How does a small helical protein grip a surface that is part grease and part charge? The site on this YdhG-like domain-containing protein from Bacteroidota mixes aromatic and other nonpolar side chains, which favor burial, with basic and polar loops that need partners in exchange for the water they give up.

The target sequence: MPTNLESFYIQQDEPLRSYFISLRDIILQHDKDITNAWKFNMPFFLYKGKMFCYIWTHKKRQQPFIGFSEGKRMEHPGLTFENRSRIKIMILDAGKELPVNTIKQVLDMAIELVKRDL

The starting minibinder, 71 residues long: NEYLALLEIMNVDKKSQSLRKEVKNDTDFSPELYKAFKKLFKSVAKKNGFDFDDDDIREMAAEYYLEIKSQ

Backbone model:
């Protein structure tokens, strides 16, 4: 039986399936201390055991997004609260190439907050 | 807005206050405590006539859980 985390990645229809797998790999490869785990019924990423972001599908847009746990402490043109009060999201487009440099910029910001709080 | 209104109601809810103490005293992520929070959010939202879907409730409950752990 696949785990819930494995099931999230393999049960997606294309193009989301390949997009989420590539997105996962970009996040994991960003820093050796990042791991992927199933938290809040979502794929969460942890830096040295501390949750800092997750990935999901934006329901209205039907596009992938990255949610940042410390969003209210982050300012970046690619991040929006929408209706949220703490989490900010970066909405992506599975029909286009991953914006790797932008994602890395925001990952750096998020990880710096985790380091500061350790 | 209804999102902020629900959060305010949760801040004063007695069951929420008890669950918050359990989350704060836990050393790690507890799926059982999160599930209890999610169920409470859904119940309170329905009782107050808020029309949030399951994805909204999951994210609101997750956001609130994260806020408690950060305190």
């Amino acid at each position: 039986m696949p785990t819930n985390l494995e099931s999230f990645y393999i049960q997606q229809d294309e193009p989301l399936r390949s997009y989420f797998i590539s997105l996962r790999d970009i996040i994991l490869q960003h820093d050796k201390d990042i791991t992927n785990a199933w938290k809040f019924n979502m794929p969460f990423f942890l830096y040295k055991g501390k949750m800092f972001c997750y990935i999901w599908t934006h329901k209205k847009r039907q596009q992938p997004f990255i949610g940042f746990s410390e969003g209210k402490r982050m300012e970046h043109p690619g991040l929006t609260f929408e209706n949220r009060s703490r989490i900010k999201i970066m909405i992506l487009d599975a029909g286009k190439e991953l914006p790797v440099n932008t994602i890395k910029q925001v990952l750096d910001m998020a990880i710096e907050l985790v380091k500061r709080d350790l | 807005n209804e999102y902020l209104a629900l959060l305010e109601i949760m801040n004063v809810d007695k069951k929420s206050q008890s669950l918050r103490k359990e989350v704060k005293n836990d050393t790690d992520f507890s799926p059982e405590l999160y599930k209890a929070f999610k169920k409470l959010f859904k119940s309170v939202a329905k009782k107050n006539g808020f029309d949030f879907d399951d994805d909204d409730i999951r994210e609101m409950a997750a956001e609130y859980y994260l806020e408690i752990k950060s305190q």

Every structure and verdict here is a model's prediction about the interface, and none was measured at the bench. Each candidate was made from the best design so far, the incumbent, and compared with it.

The first candidate changed Y to M at position 3 and L to A at position 7, in the binder's first helix. Y3 had rested on the target's N83 and R84, while L7 grazed its S85. The pair ranked worse. M3 kept only N83 and A7 made no lasting contact, so a ring may suit this loop better than a flexible chain.

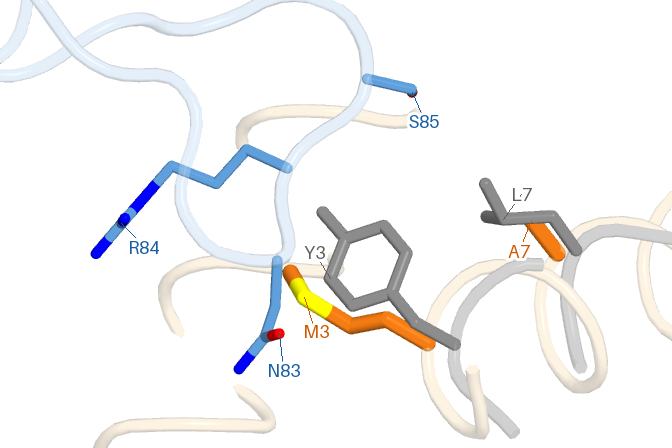
Y to M at position 3 and L to A at position 7 near target N83, R84 and S85, with old side chains gray, new ones orange and target residues blue. These views use one predicted model apiece and draw its polar contacts as dashes; some don't hold up in repeat predictions, and the text doesn't count them.

In the fourth helix came R to M at position 58 and E to Y at position 67. R58 had lain across target F40, N41, M42 and W56, and E67 formed salt bridges with target K72 and R86. Predicted binding was far worse. M58 lost F40 and Y67 merely brushed R86, making the missing charge pairs a plausible cause.

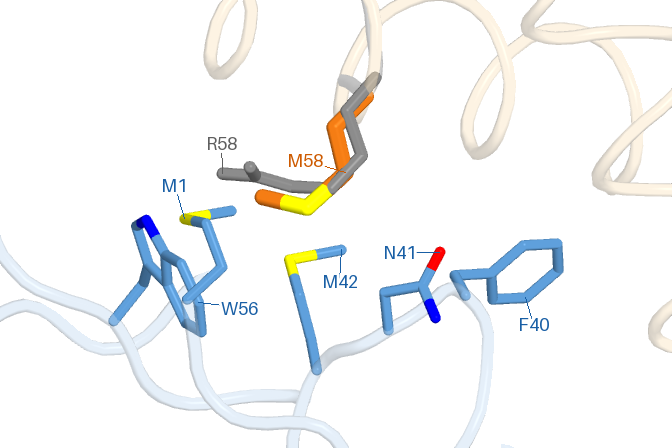
R to M at position 58, with target F40, N41, M42 and W56.

Next were E to K at position 59 and E to D at position 63. E59 had hydrogen-bonded to target Y54 and paired with R84, while E63 hydrogen-bonded to the target's S85 side chain and its backbone from S85 to I87. This ranked far worse, and the model could not place the binder reliably. Lysine beside R84 would plausibly be repelled.

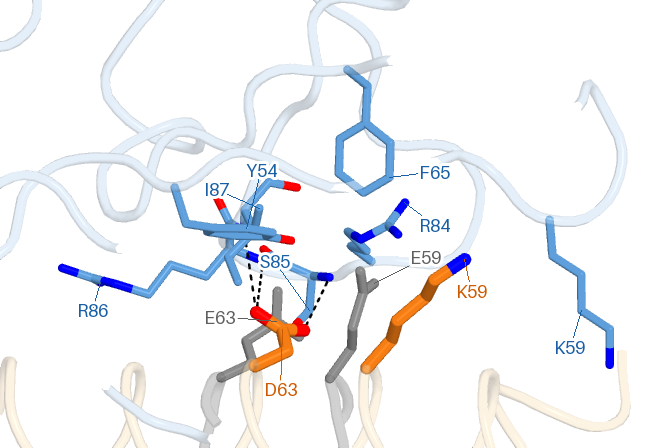
E to K at position 59 and E to D at position 63, with target Y54 and R84 to I87.

Another candidate combined Y to W at position 3, which touched target N83 and R84, with D to S at position 55, which skimmed target W56. It ranked better and became the incumbent. W3 covered the same residues with a broader ring, and S55 hydrogen-bonded to W56; either could have helped. Binder N1 and L4 also reached target N83 and S85 respectively, and binder Y34 bonded to the target's F40 backbone, although binder L66 left F40.

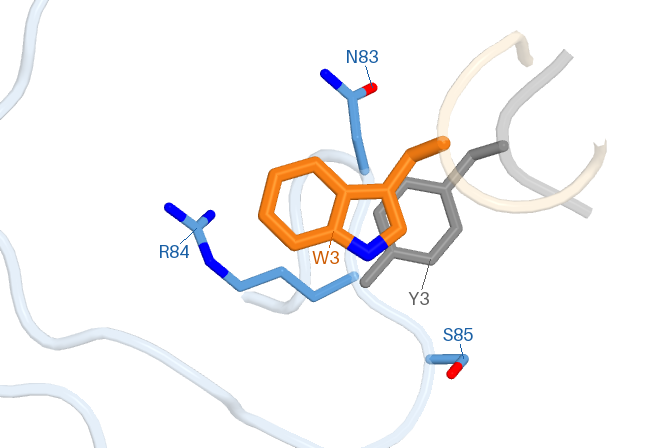
Y to W at position 3, with target N83, R84 and S85.

E to L at position 63 and E to W at position 67 replaced the acids holding the target's S85 to I87 backbone and its K72 and R86. The edits were expected to reduce affinity sharply. No dependable binding mode emerged, perhaps because nonpolar side chains left those polar groups without partners.

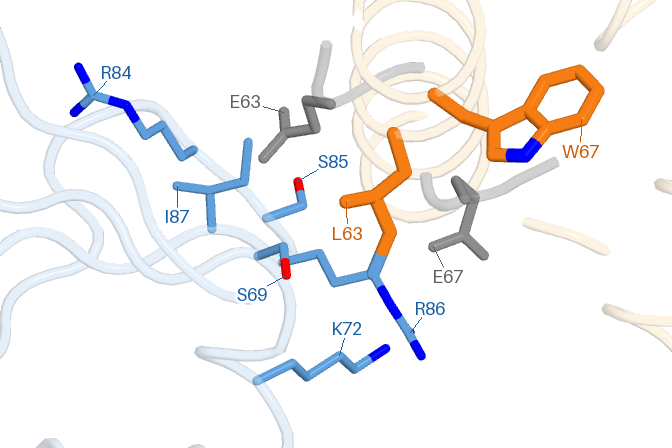
E to L at position 63 and E to W at position 67, with target K72 and R84 to I87.

L to Q at position 4, which leaned on target S85, accompanied E to N at position 63, bonded to the same loop. The candidate ranked worse. Q4 lost touch with the target, while N63 preserved the hydrogen bonds but packed less widely. Lost packing or lost charge might have outweighed new bonds from binder N1 and W3 to target N83.

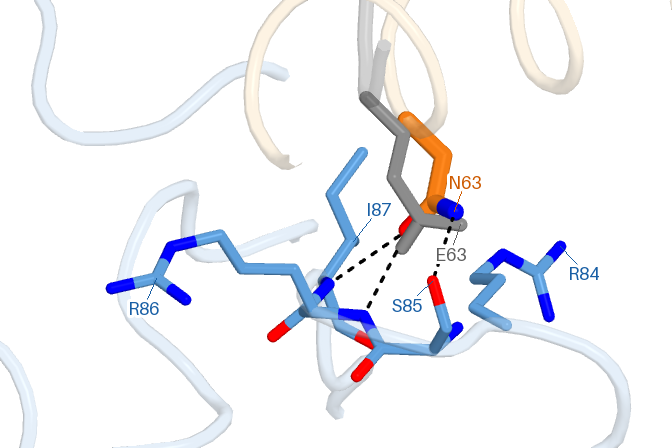
E to N at position 63, with target R84 to I87.

S to I at position 55 and E to Y at position 63 altered the hydrogen-bond partners of target W56 and the S85 loop. The result was predicted to bind far worse, with its placement uncertain. Isoleucine has no hydroxyl, and tyrosine was probably too bulky for the loop.

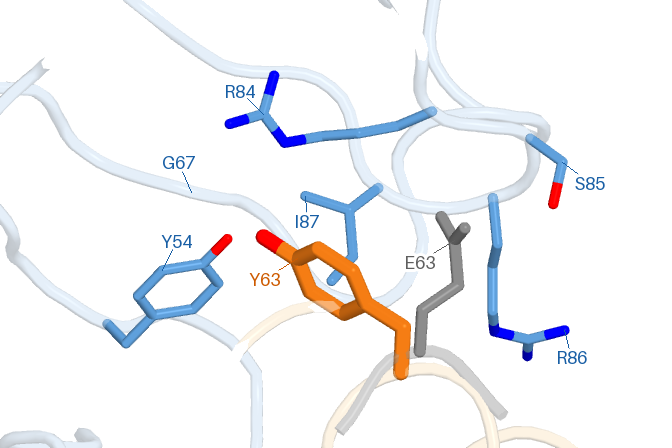
E to Y at position 63, overlaid on the earlier design's pose, with target R84 to I87.

E to D at position 63, against the target's S85 loop, was then paired with L to D at position 66, against its S69. The ranking fell steeply, and no reliable complex formed. Position 66 lay near nonpolar target residues, where a carboxylate would likely be costly to bury.

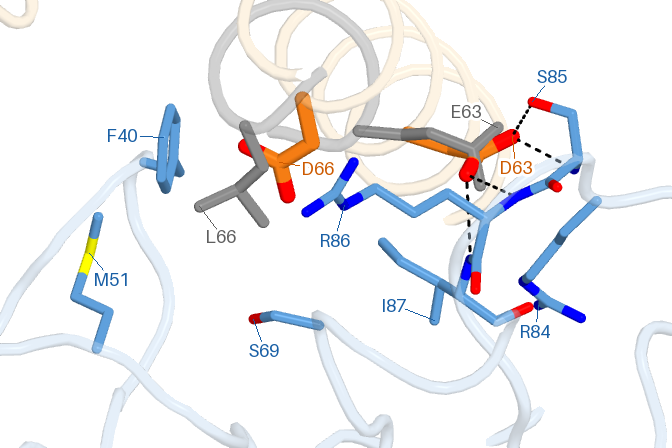
E to D at position 63 and L to D at position 66, with target F40, M51, S69 and R84 to I87.

Then came E to D at position 59 and E to Y at position 67. Besides bonding to target Y54 and R84, E59 now packed against M42 and W56; E67 still paired with target K72 and R86. This ranked far worse and yielded no trustworthy geometry. Aspartate may have fallen short of its partners, though tyrosine's missing charge could also explain it.

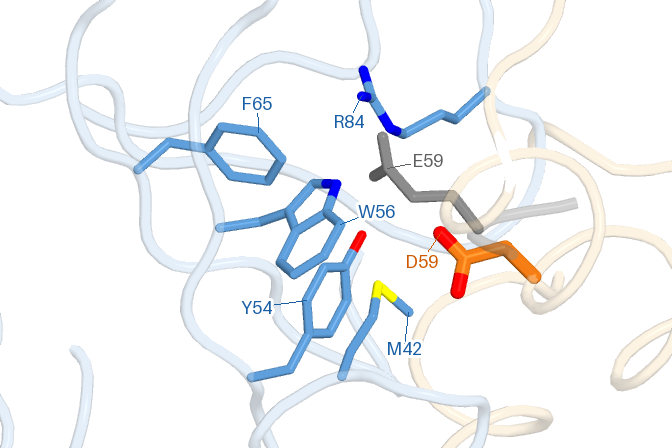
E to D at position 59, overlaid on the earlier design's pose, with target M42, Y54, W56 and R84.

A to V at position 62, which sat against target F40, went with E to Y at position 67, the partner of target K72 and R86. Expected affinity dropped greatly. The binder found no convincing position, which could reflect crowding at F40, lost salt bridges or both.

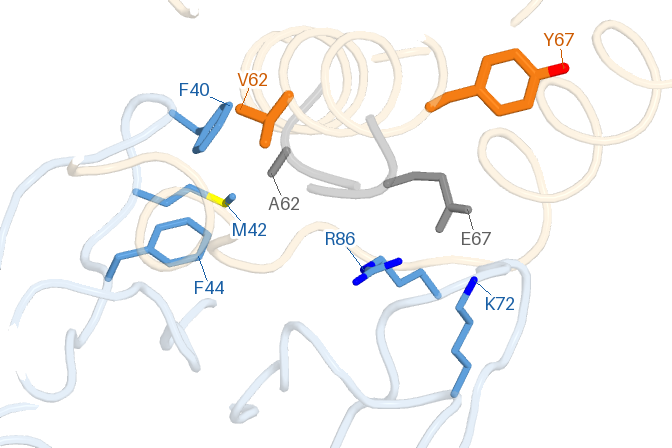
A to V at position 62 and E to Y at position 67, overlaid on the earlier design's pose, with target F40, K72 and R86.

E to I at position 59 and A to Y at position 62 changed the residues facing target Y54 and R84, and target F40, respectively. They ranked far worse, leaving the docking unresolved. Isoleucine could not supply the polar bonds, and tyrosine probably needed more room than alanine had left.

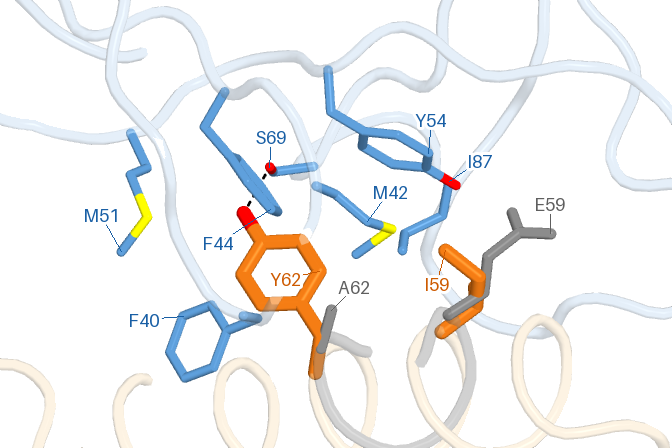
E to I at position 59 and A to Y at position 62, with target F40, M42 and Y54.

E to D at position 63, bonded to the target's S85 loop, appeared next with L to F at position 66, which touched target S69. Predicted to bind better, this candidate took over as incumbent. D63 kept the loop's hydrogen bonds, while F66 spread across target F44, M51, S69 and I87. Binder F29, A61 and S70 gained contacts with target M51, F40 and R86, respectively. Since the same aspartate had fared so poorly alongside D66, filling this nonpolar patch was the likely advantage.

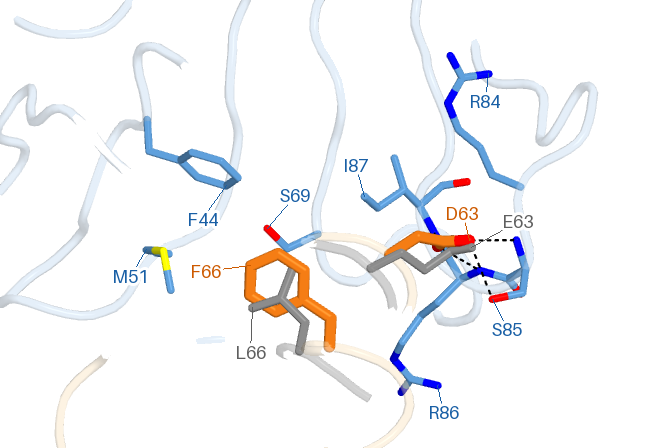
E to D at position 63 and L to F at position 66, with target F44, M51, S69 and R84 to I87.

I to L at position 9, which had no lasting target contact, joined R to N at position 58, which bonded to the target's N41 backbone and lay on M42 and W56. The pair ranked worse. L9 stayed clear of the target, and N58 touched only F40 and M42, apparently lacking arginine's reach. Binder Y34 also lost its backbone bond.

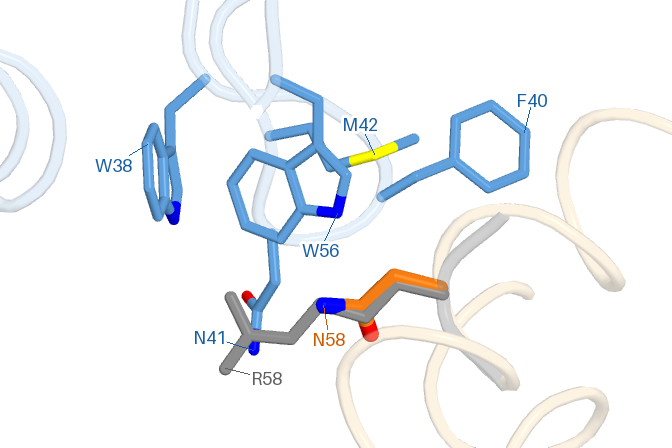
R to N at position 58, with target F40, N41, M42 and W56.

F to I at position 29 edited a binder loop residue resting on target F40 and M51, while A to P at position 61 edited another neighbor of F40. Binding was predicted to be far worse. Both still touched F40, but I29 lost M51. Binder S55 and E59 also let go of target W56, and E67 of target K72, suggesting that proline disturbed the fourth helix.

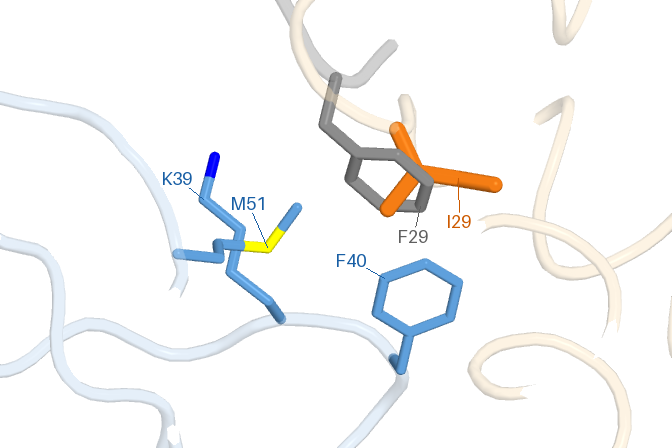
F to I at position 29, with target K39, F40 and M51.

D to S at position 51, a loop residue with no regular target partner, came with R to N at position 58, which spanned target N41, M42 and W56. This ranked worse. S51 contacted nothing steadily, N58 touched just F40, and binder F29 and E59 lost some packing. A second decline with a different companion edit pointed toward the loss of arginine.

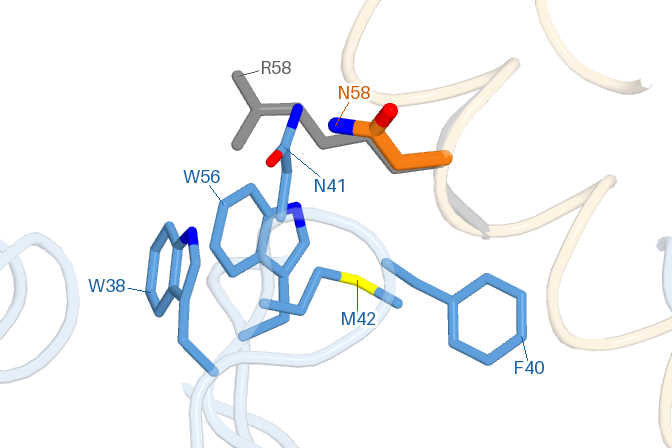
R to N at position 58, with target F40, N41, M42 and W56.

E to R at position 59, the partner of target Y54 and R84, was combined with S to T at position 70, hydrogen-bonded to target R86. The candidate was predicted to bind far worse, and its orientation was in doubt. Threonine retained a hydroxyl, so placing arginine against R84 seemed the likelier problem.

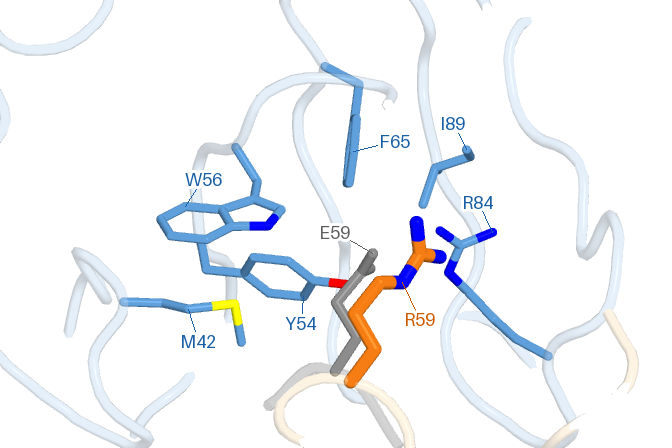
E to R at position 59, overlaid on the earlier design's pose, with target Y54, W56, F65 and R84.

E to V at position 59 and A to F at position 62 replaced the acid bonded to target Y54 and R84 and the methyl against target F40. These ranked far worse, without a credible docked structure. Lost polar bonds and added bulk were both plausible causes.

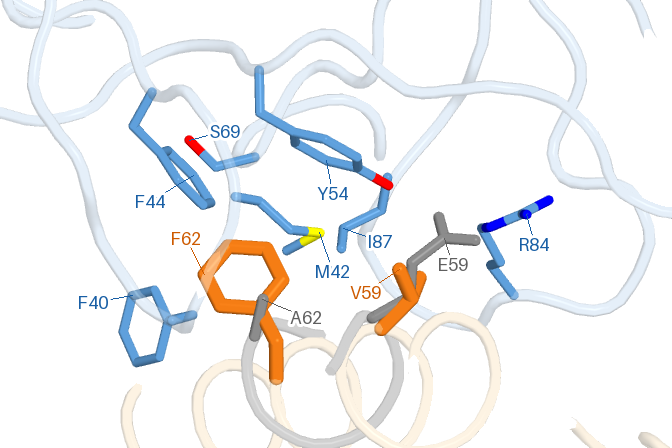
E to V at position 59 and A to F at position 62, with target F40, Y54 and R84.

The best design overall carried W3, S55, D63 and F66. It ranked far better than the start, with a confidently predicted interface.

Its sequence: NEWLALLEIMNVDKKSQSLRKEVKNDTDFSPELYKAFKKLFKSVAKKNGFDFDDSDIREMAADYYFEIKSQ

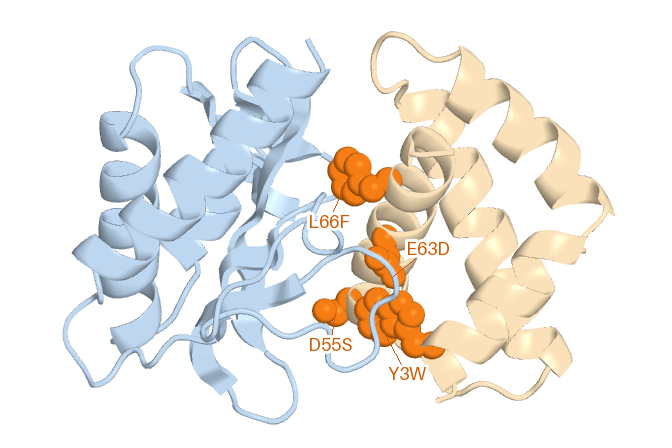
The final complex, with the target pale blue, the binder pale orange and side chains that differ from the start as orange spheres.

The predictions favored a fourth helix that matched each part of the site. Its polar anchors were a long arginine at 58 across target N41, M42 and W56, glutamate at 59 for target Y54 and R84, a compact acid at 63 for the target's S85 to I87 backbone, and glutamate at 67 for target K72 and R86. Its nonpolar side needed a small residue at 62 against target F40, also flanked by binder F29, Y34 and Y65, and phenylalanine at 66 against target F44, M51 and I87. Tryptophan at 3, on target N83 and R84, and serine at 55, bonded to target W56, were favored together.

Because edits came in pairs, individual preferences remained inferences. The predictions argued against replacing glutamate at 59, even with aspartate, against shortening 58, and against bulky uncharged residues at 62, 63 or 67, an acid at 66 and proline within this helix.